User: A loop histidine sits amid the contacts a nanobody makes with my target, a DUF333 domain-containing protein from Halobacteriovorax. How is it held?

Target: MFKMIILSTFTIFFTFDLFAKDFQIMKIYEKDKFKEVKIYKEGSGKNTVFMNDTCKKSKDCLKRRVKQKKARGLAGHPGSKACKAIGNSEYKILKMENGNQIGFCRFSDGSMISAWSLLRD

Starting nanobody: QVQLAETGGGLVQPGGARTLSCAASESSIRFITMGWYRQAPGKPRELVAEIDRGGNTNYGDSLKGRFTISRDNAANTVNLQMNNLAPEDTALYYCNALAVVNGLGIIYWGQGTQVTVSS

The predicted pose of the binder on its target:
Amino acid sequence: MFKMIILSTFTIFFTFDLFAKDFQIMKIYEKDKFKEVKIYKEGSGKNTVFMNDTCKKSKDCLKRRVKQKKARGLAGHPGSKACKAIGNSEYKILKMENGNQIGFCRFSDGSMISAWSLLRD
Amino acid sequence: QVQLAETGGGLVQPGGARTLSCAASESSIRFITMGWYRQAPGKPRELVAEIDRGGNTNYGDSLKGRFTISRDNAANTVNLQMNNLAPEDTALYYCNALAVVNGLGIIYWGQGTQVTVSS
Repeated sequence: MFKMIILSTFTIFFTFDLFAKDFQIMKIYEKDKFKEVKIYKEGSGKNTVFMNDTCKKSKDCLKRRVKQKKARGLAGHPGSKACKAIGNSEYKILKMENGNQIGFCRFSDGSMISAWSLLRD
Repeated sequence: QVQLAETGGGLVQPGGARTLSCAASESSIRFITMGWYRQAPGKPRELVAEIDRGGNTNYGDSLKGRFTISRDNAANTVNLQMNNLAPEDTALYYCNALAVVNGLGIIYWGQGTQVTVSS
């Protein structure tokens, strides 16, 4: 009877640890190699942000915004235009495990944020 | 699932012309931007042309004046007219589209269509 209670507690604890992860591995192609990048998700719906560890530790990174009019009316990906408008950044495409591709801004300090999220309110 | 299907590739002589077409499996109004990229052997993929829902265009720096992109939202297609083709234009040409889904900019690619310019 006591052994069954211990096994149930262990199972619940193991399951909870699996749900505690809040990052995913994405891939970036650079210098003829795919490299793995740990990407964290914050927010929900239209306010969703993807970011790397450097951005997550930097409060300034999550506050980055570009005014919609600077990106609106220009041909191309609005996220790429937002990266250019902020400056000191480069636009990078990362691949998710499900095959979807998402544009990111990578700044000179190594922080990365999903480029589309720069246009959020 | 979104599918992008390219047509119009093939062999063409220098100075020739060719039109590429990309058909989307879903309504093109979903896509903020559609366009064309190309990749020659041993080179990175580069922008050729892109067009937004309102018809605003952007072209790769070396391609202005020879290539024209157009978008037909009723047909769910984006087309690339290529004129005065040269051997340097030999590449695999990819259709590309951007949609926003739940705050995420998702980028879609076609399988690509080969354009080969040879004498």

Reply: That is target H77, numbering sequentially along each chain rather than by an antibody scheme. Binder N96 hydrogen-bonds to it, while binder T33, L98 and I107 pack around it. CDR2 lies by target A75 and G76, and CDR3 reaches target F50, W116 and the strand from N100 to I102. All structures and outcomes here are computed predictions, plausible but untested by experiment.

User: Where does I106K stand relative to the starting sequence in binding the target?

Reply: Behind it, by prediction. Binder I106 in CDR3 rests against target N100 and I102, and with lysine there is no reliable bound arrangement. A charge probably suits this partly nonpolar patch poorly. The start remains the parent sequence, meaning the best design so far, on which each swap is made.

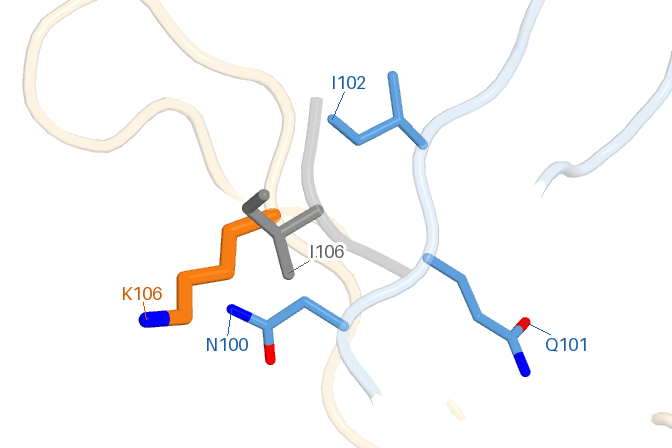
I106K beside target N100, Q101 and I102, with the old side chain gray, the new one orange and target residues blue. These views use one predicted model apiece and draw its polar contacts as dashes; the discussion ignores those that don't recur across predictions.

User: Is I107S a gain-of-affinity swap?

Reply: No, predicted affinity falls. Binder I107 in CDR3 contacts target H77, I93 and Q101, and shares a backbone hydrogen bond with Q101. The serine design cannot be placed with confidence. Serine retains the backbone groups for that bond, so lost side-chain packing is the likelier cause.

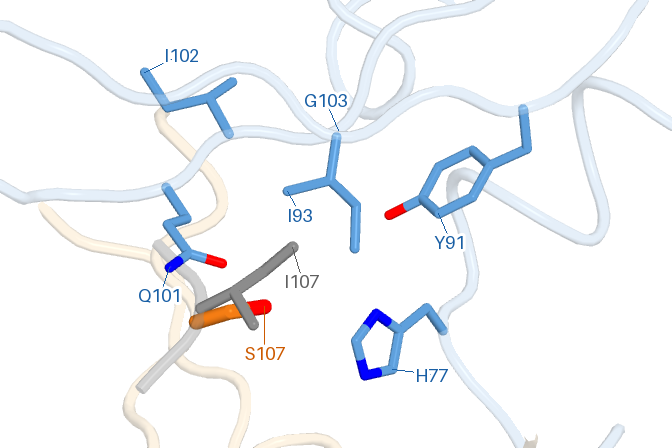
I107S laid onto the parent's pose, with target H77, I93 and Q101.

User: Does binding get worse or better with N102L?

Reply: Worse, the model suggests. Binder N102 in CDR3 only grazes target G45, K46 and T48, and leucine leaves the docking uncertain. Such faint contacts do not explain the loss.

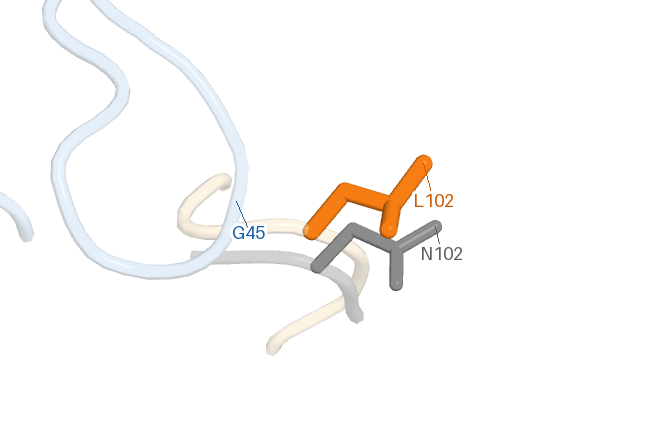
N102L near target G45.

User: Does D52W reduce binding to the target?

Reply: No, predicted binding holds, though the swap is not kept. Binder D52 in CDR2 skims target G73, L74 and A75, whereas tryptophan leans on target R72 and P78.

Elsewhere, binder T33 trades target H77 for P78, binder Y37 hydrogen-bonds to the target H77 backbone, and binder E50 gains a salt bridge to target K81. Binder E50 and N58 lose their packing against target G76 and A75, respectively. The gains and losses seem to cancel.

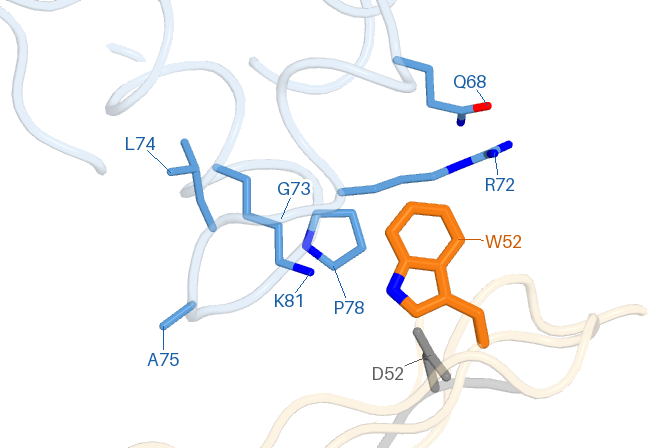
D52W with target R72, A75, P78 and K81.

User: Would G103I strengthen the binder's grip?

Reply: No, it is expected to weaken it. Binder G103 in CDR3 lies at the fringe of target G45, K46, T48 and W116, and isoleucine yields no dependable complex. The loop may need glycine's small size or backbone freedom.

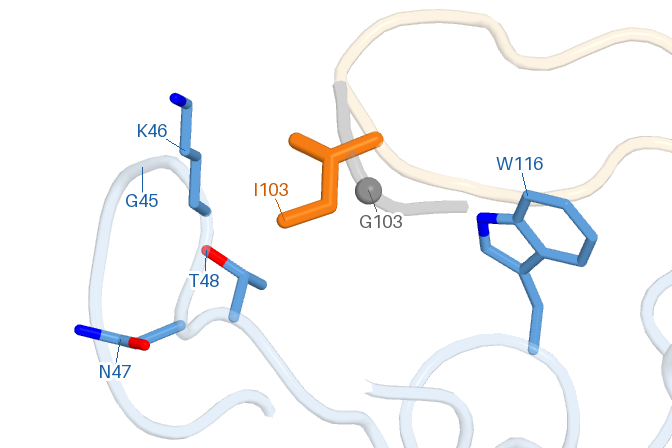
G103I with target G45, K46, T48 and W116.

User: Where does I107G stand against the parent sequence?

Reply: Behind it in predicted binding. Glycine removes the side chain that meets target H77, I93 and Q101, and no convincing pose emerges. As with serine, this suggests that the position needs nonpolar bulk.

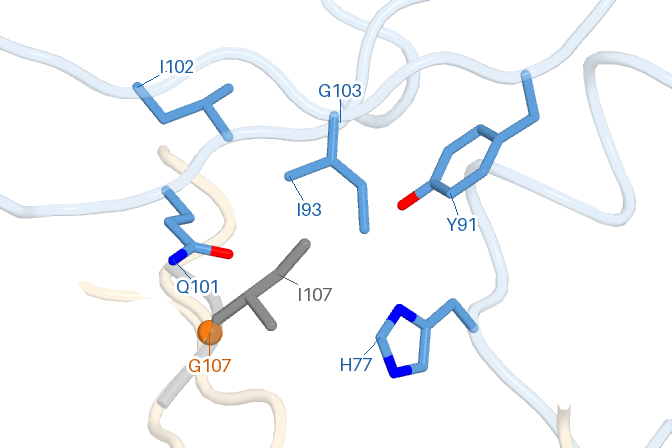
I107G superimposed on the parent's pose, with target H77, I93 and Q101.

User: Does I107M bring a gain in affinity?

Reply: No, computed affinity drops. Methionine is nonpolar, yet replacing the isoleucine against target H77, I93 and Q101 again leaves the placement unresolved. Together, serine, glycine and methionine suggest that isoleucine's compact, branched shape matters along with its hydrophobicity.

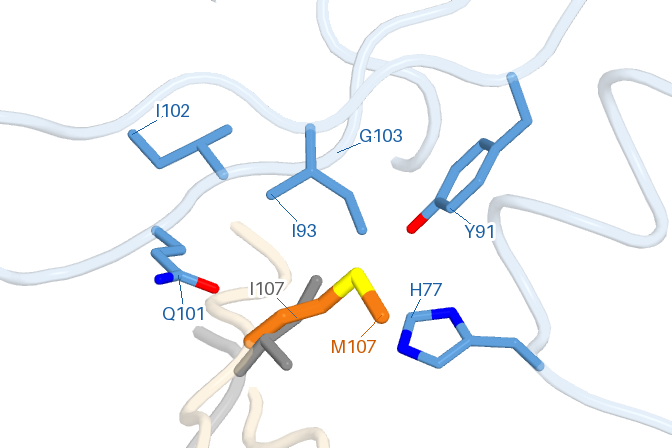
I107M among target H77, Y91, I93 and Q101.

User: Is binding worse or better with T33S?

Reply: Most likely neither, by prediction, so the parent sequence stays. Binder T33 in CDR1 hydrogen-bonds to the target G76 backbone and touches target H77. Serine keeps the bond and packs against G76 instead. The shared hydroxyl appears to matter more than threonine's methyl group.

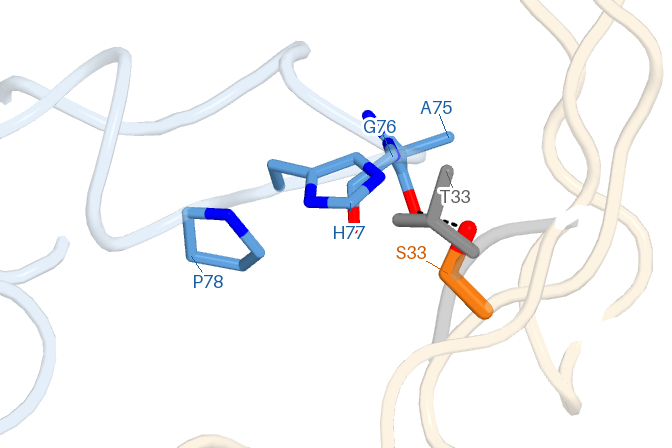
T33S beside target G76 and H77.

User: Does E50R reduce binding?

Reply: Yes, it reduces modelled binding. Binder E50 in CDR2 sits against target G76 and hydrogen-bonds to its backbone, while arginine gives no trustworthy arrangement. Its greater length or its positive charge, with target K81 in the vicinity, could be responsible.

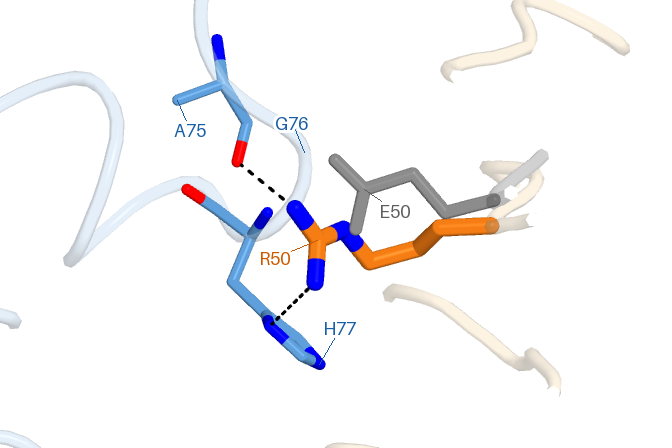
E50R next to target A75, G76 and H77.

User: Would D52N tighten the hold on the target?

Reply: Yes, it strengthens predicted binding, and this design becomes the parent sequence. Where aspartate makes only glancing contact, asparagine hydrogen-bonds to the backbone of target G73 and L74 and packs against target A75. Its amide can donate hydrogen bonds to backbone carbonyls, which charged aspartate cannot. Tryptophan also removes the charge without a net gain, so a small, well-placed donor is probably what helps.

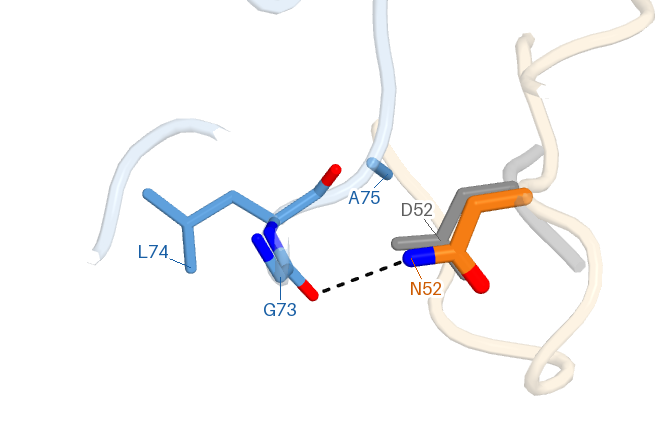
D52N alongside target G73, L74 and A75.

User: How does N56G compare with the parent sequence?

Reply: It falls behind in the predictions. With D52N in place, binder N56 in CDR2 hydrogen-bonds to the target G73 backbone. Glycine merely brushes target A75, and binder N52 also loses its bond to G73 and its packing against A75. The two asparagines seem to support each other along this target loop.

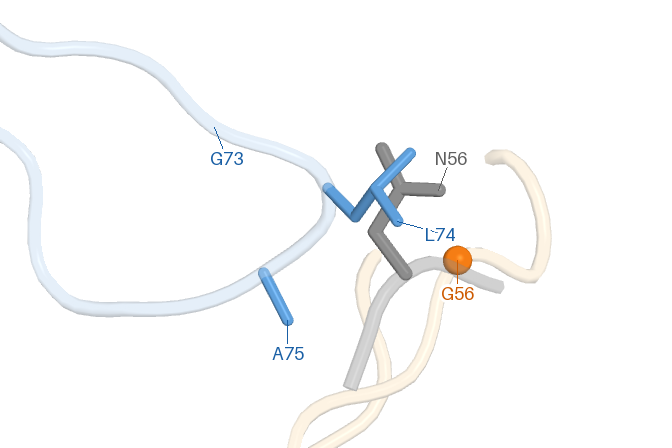
N56G near target G73, L74 and A75.

User: Is L98Y a gain-of-affinity swap?

Reply: Yes, predicted affinity improves, and it joins D52N in the parent sequence. Binder L98 in CDR3 contacts target H77. Tyrosine keeps that contact, reaches target P78 and W116, and hydrogen-bonds to the target G79 backbone. A broad ring with a polar tip plausibly suits this cluster of rings and backbone groups, outweighing the packing lost between binder N52 and target A75.

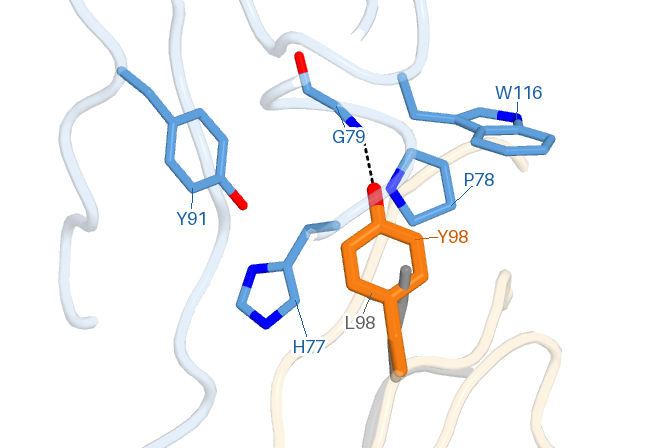
L98Y with target H77, P78, G79 and W116.

User: Does G105R make binding worse or better?

Reply: Far worse, according to the model. Binder G105 in CDR3 lightly touches target Q101, I102, G103 and W116, and the arginine design has no credible docked position. There may be too little room for a long side chain, or the loop may depend on a bend that glycine allows.

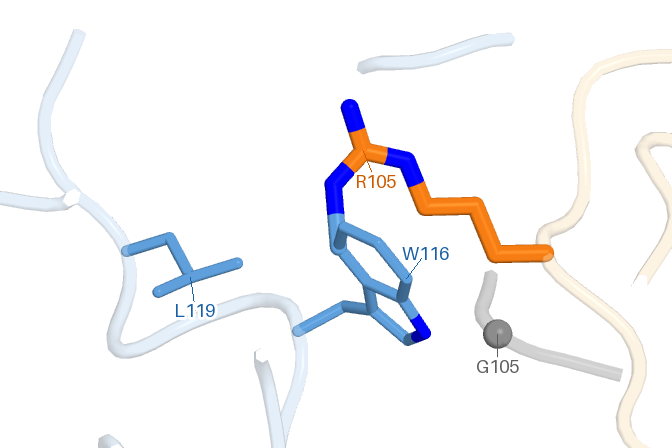
G105R near target W116 and L119.

User: Does L104G reduce binding to the target?

Reply: Yes, predicted binding drops sharply. Binder L104 in CDR3 lies against target T48 and F50, and with glycine the complex becomes uncertain. The swap removes a hydrophobic contact and probably loosens the loop too, suggesting that this position is an anchor.

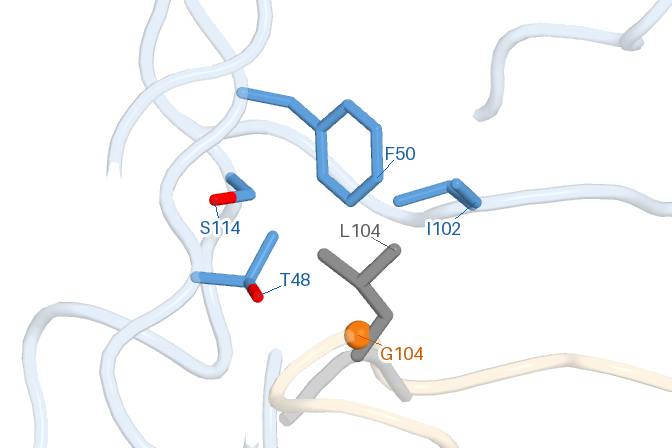
L104G with target T48, F50 and I102.

User: Would V100M strengthen how the binder grips the target?

Reply: Yes, the modelled grip is stronger, and the swap is carried forward. Binder V100 in CDR3 packs against target W116, whereas methionine has no consistent target contact in this design. Binder L104 gains contact with W116 as binder I32 loses it. The loop may settle differently, but the contacts do not clearly explain the gain.

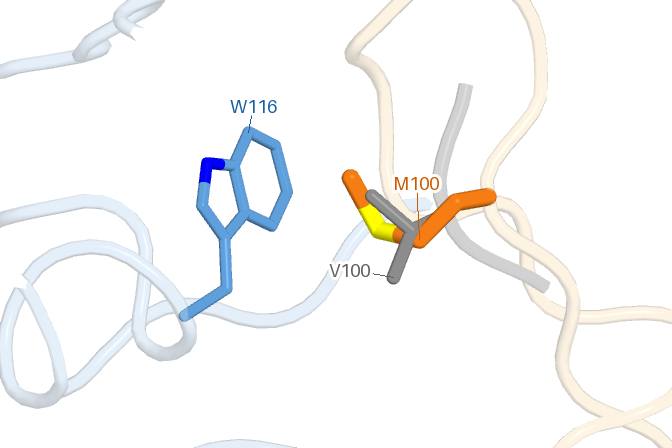
V100M beside target W116.

User: Where does G105F stand relative to the parent sequence?

Reply: Far behind in predicted binding. Phenylalanine turns glycine's marginal contacts into packing against target P78 and W116. However, binder N52 loses its bond to the target G73 backbone, and binder I107 loses its packing with target I102. As with arginine, bulk here seems to disturb the wider fit, even when it adds local contacts.

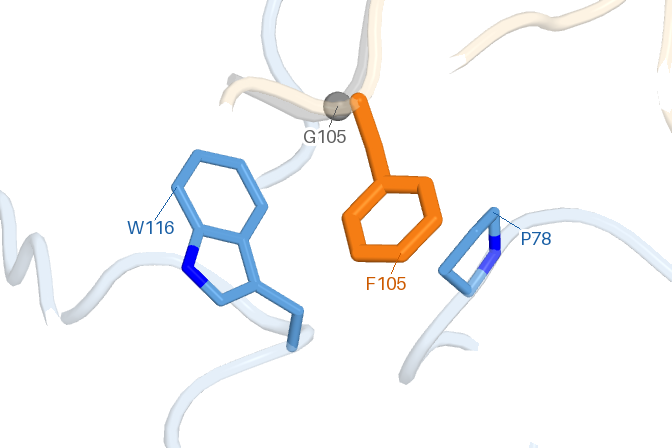
G105F with target P78 and W116.

User: Does L104I bring a gain in affinity?

Reply: Yes, computed affinity improves, making this the new parent sequence. Leucine contacts target T48, F50 and W116, while isoleucine keeps only F50. The contacts alone do not account for the benefit. Branching nearer the backbone might steady the loop while preserving the hydrophobic anchor that glycine lacks.

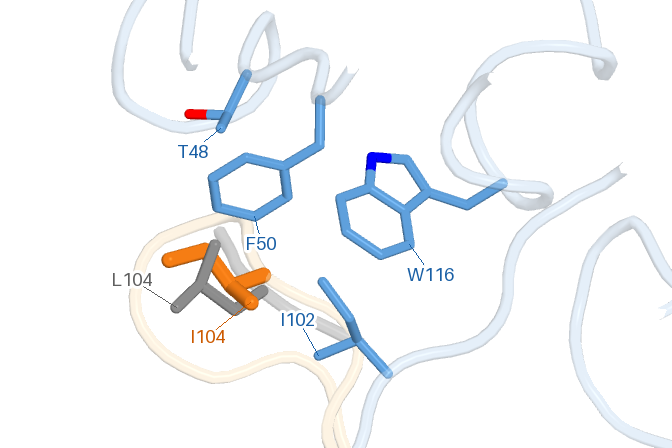
L104I with target T48, F50 and W116.

User: Which design is best overall?

Reply: D52N+L98Y+V100M+L104I, which is predicted to bind far better than the start and has a confidently modelled interface.

Its sequence: QVQLAETGGGLVQPGGARTLSCAASESSIRFITMGWYRQAPGKPRELVAEINRGGNTNYGDSLKGRFTISRDNAANTVNLQMNNLAPEDTALYYCNAYAMVNGIGIIYWGQGTQVTVSS

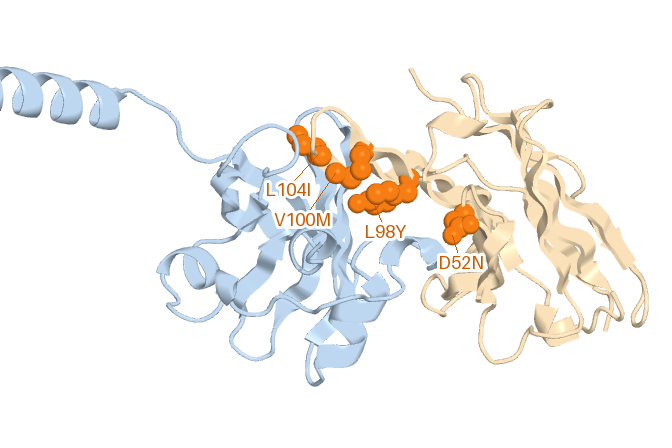
The whole final complex, with the target pale blue, the binder pale orange and the side chains of D52N+L98Y+V100M+L104I as orange spheres.

User: What does this target want from a binder?

Reply: Around target H77, the predictions favor a hydrogen bond from binder N96, a tyrosine at binder 98 that also covers target P78, and isoleucine at binder 107. That isoleucine also packs against target I93 and I102 and pairs with the backbone of target Q101. Binder W109 bonds to Q101 and binder I32 rests on P78, though these two, like N96, are not varied.

Along the target loop from G73 to G76, they favor polar side chains: asparagines at binder 52 and 56 to bond with the backbone, threonine or serine at 33, and glutamate over arginine at 50.

Across the rest of CDR3, they favor nonpolar contacts: binder I104 on target F50, binder I106 on target N100, and binder M100, which does meet target W116 in the final design.

The predictions argue against bulk at binder G103 and especially G105, leucine at binder 102, lysine at 106, glycine at 56 or 104, and a smaller or unbranched side chain at 107.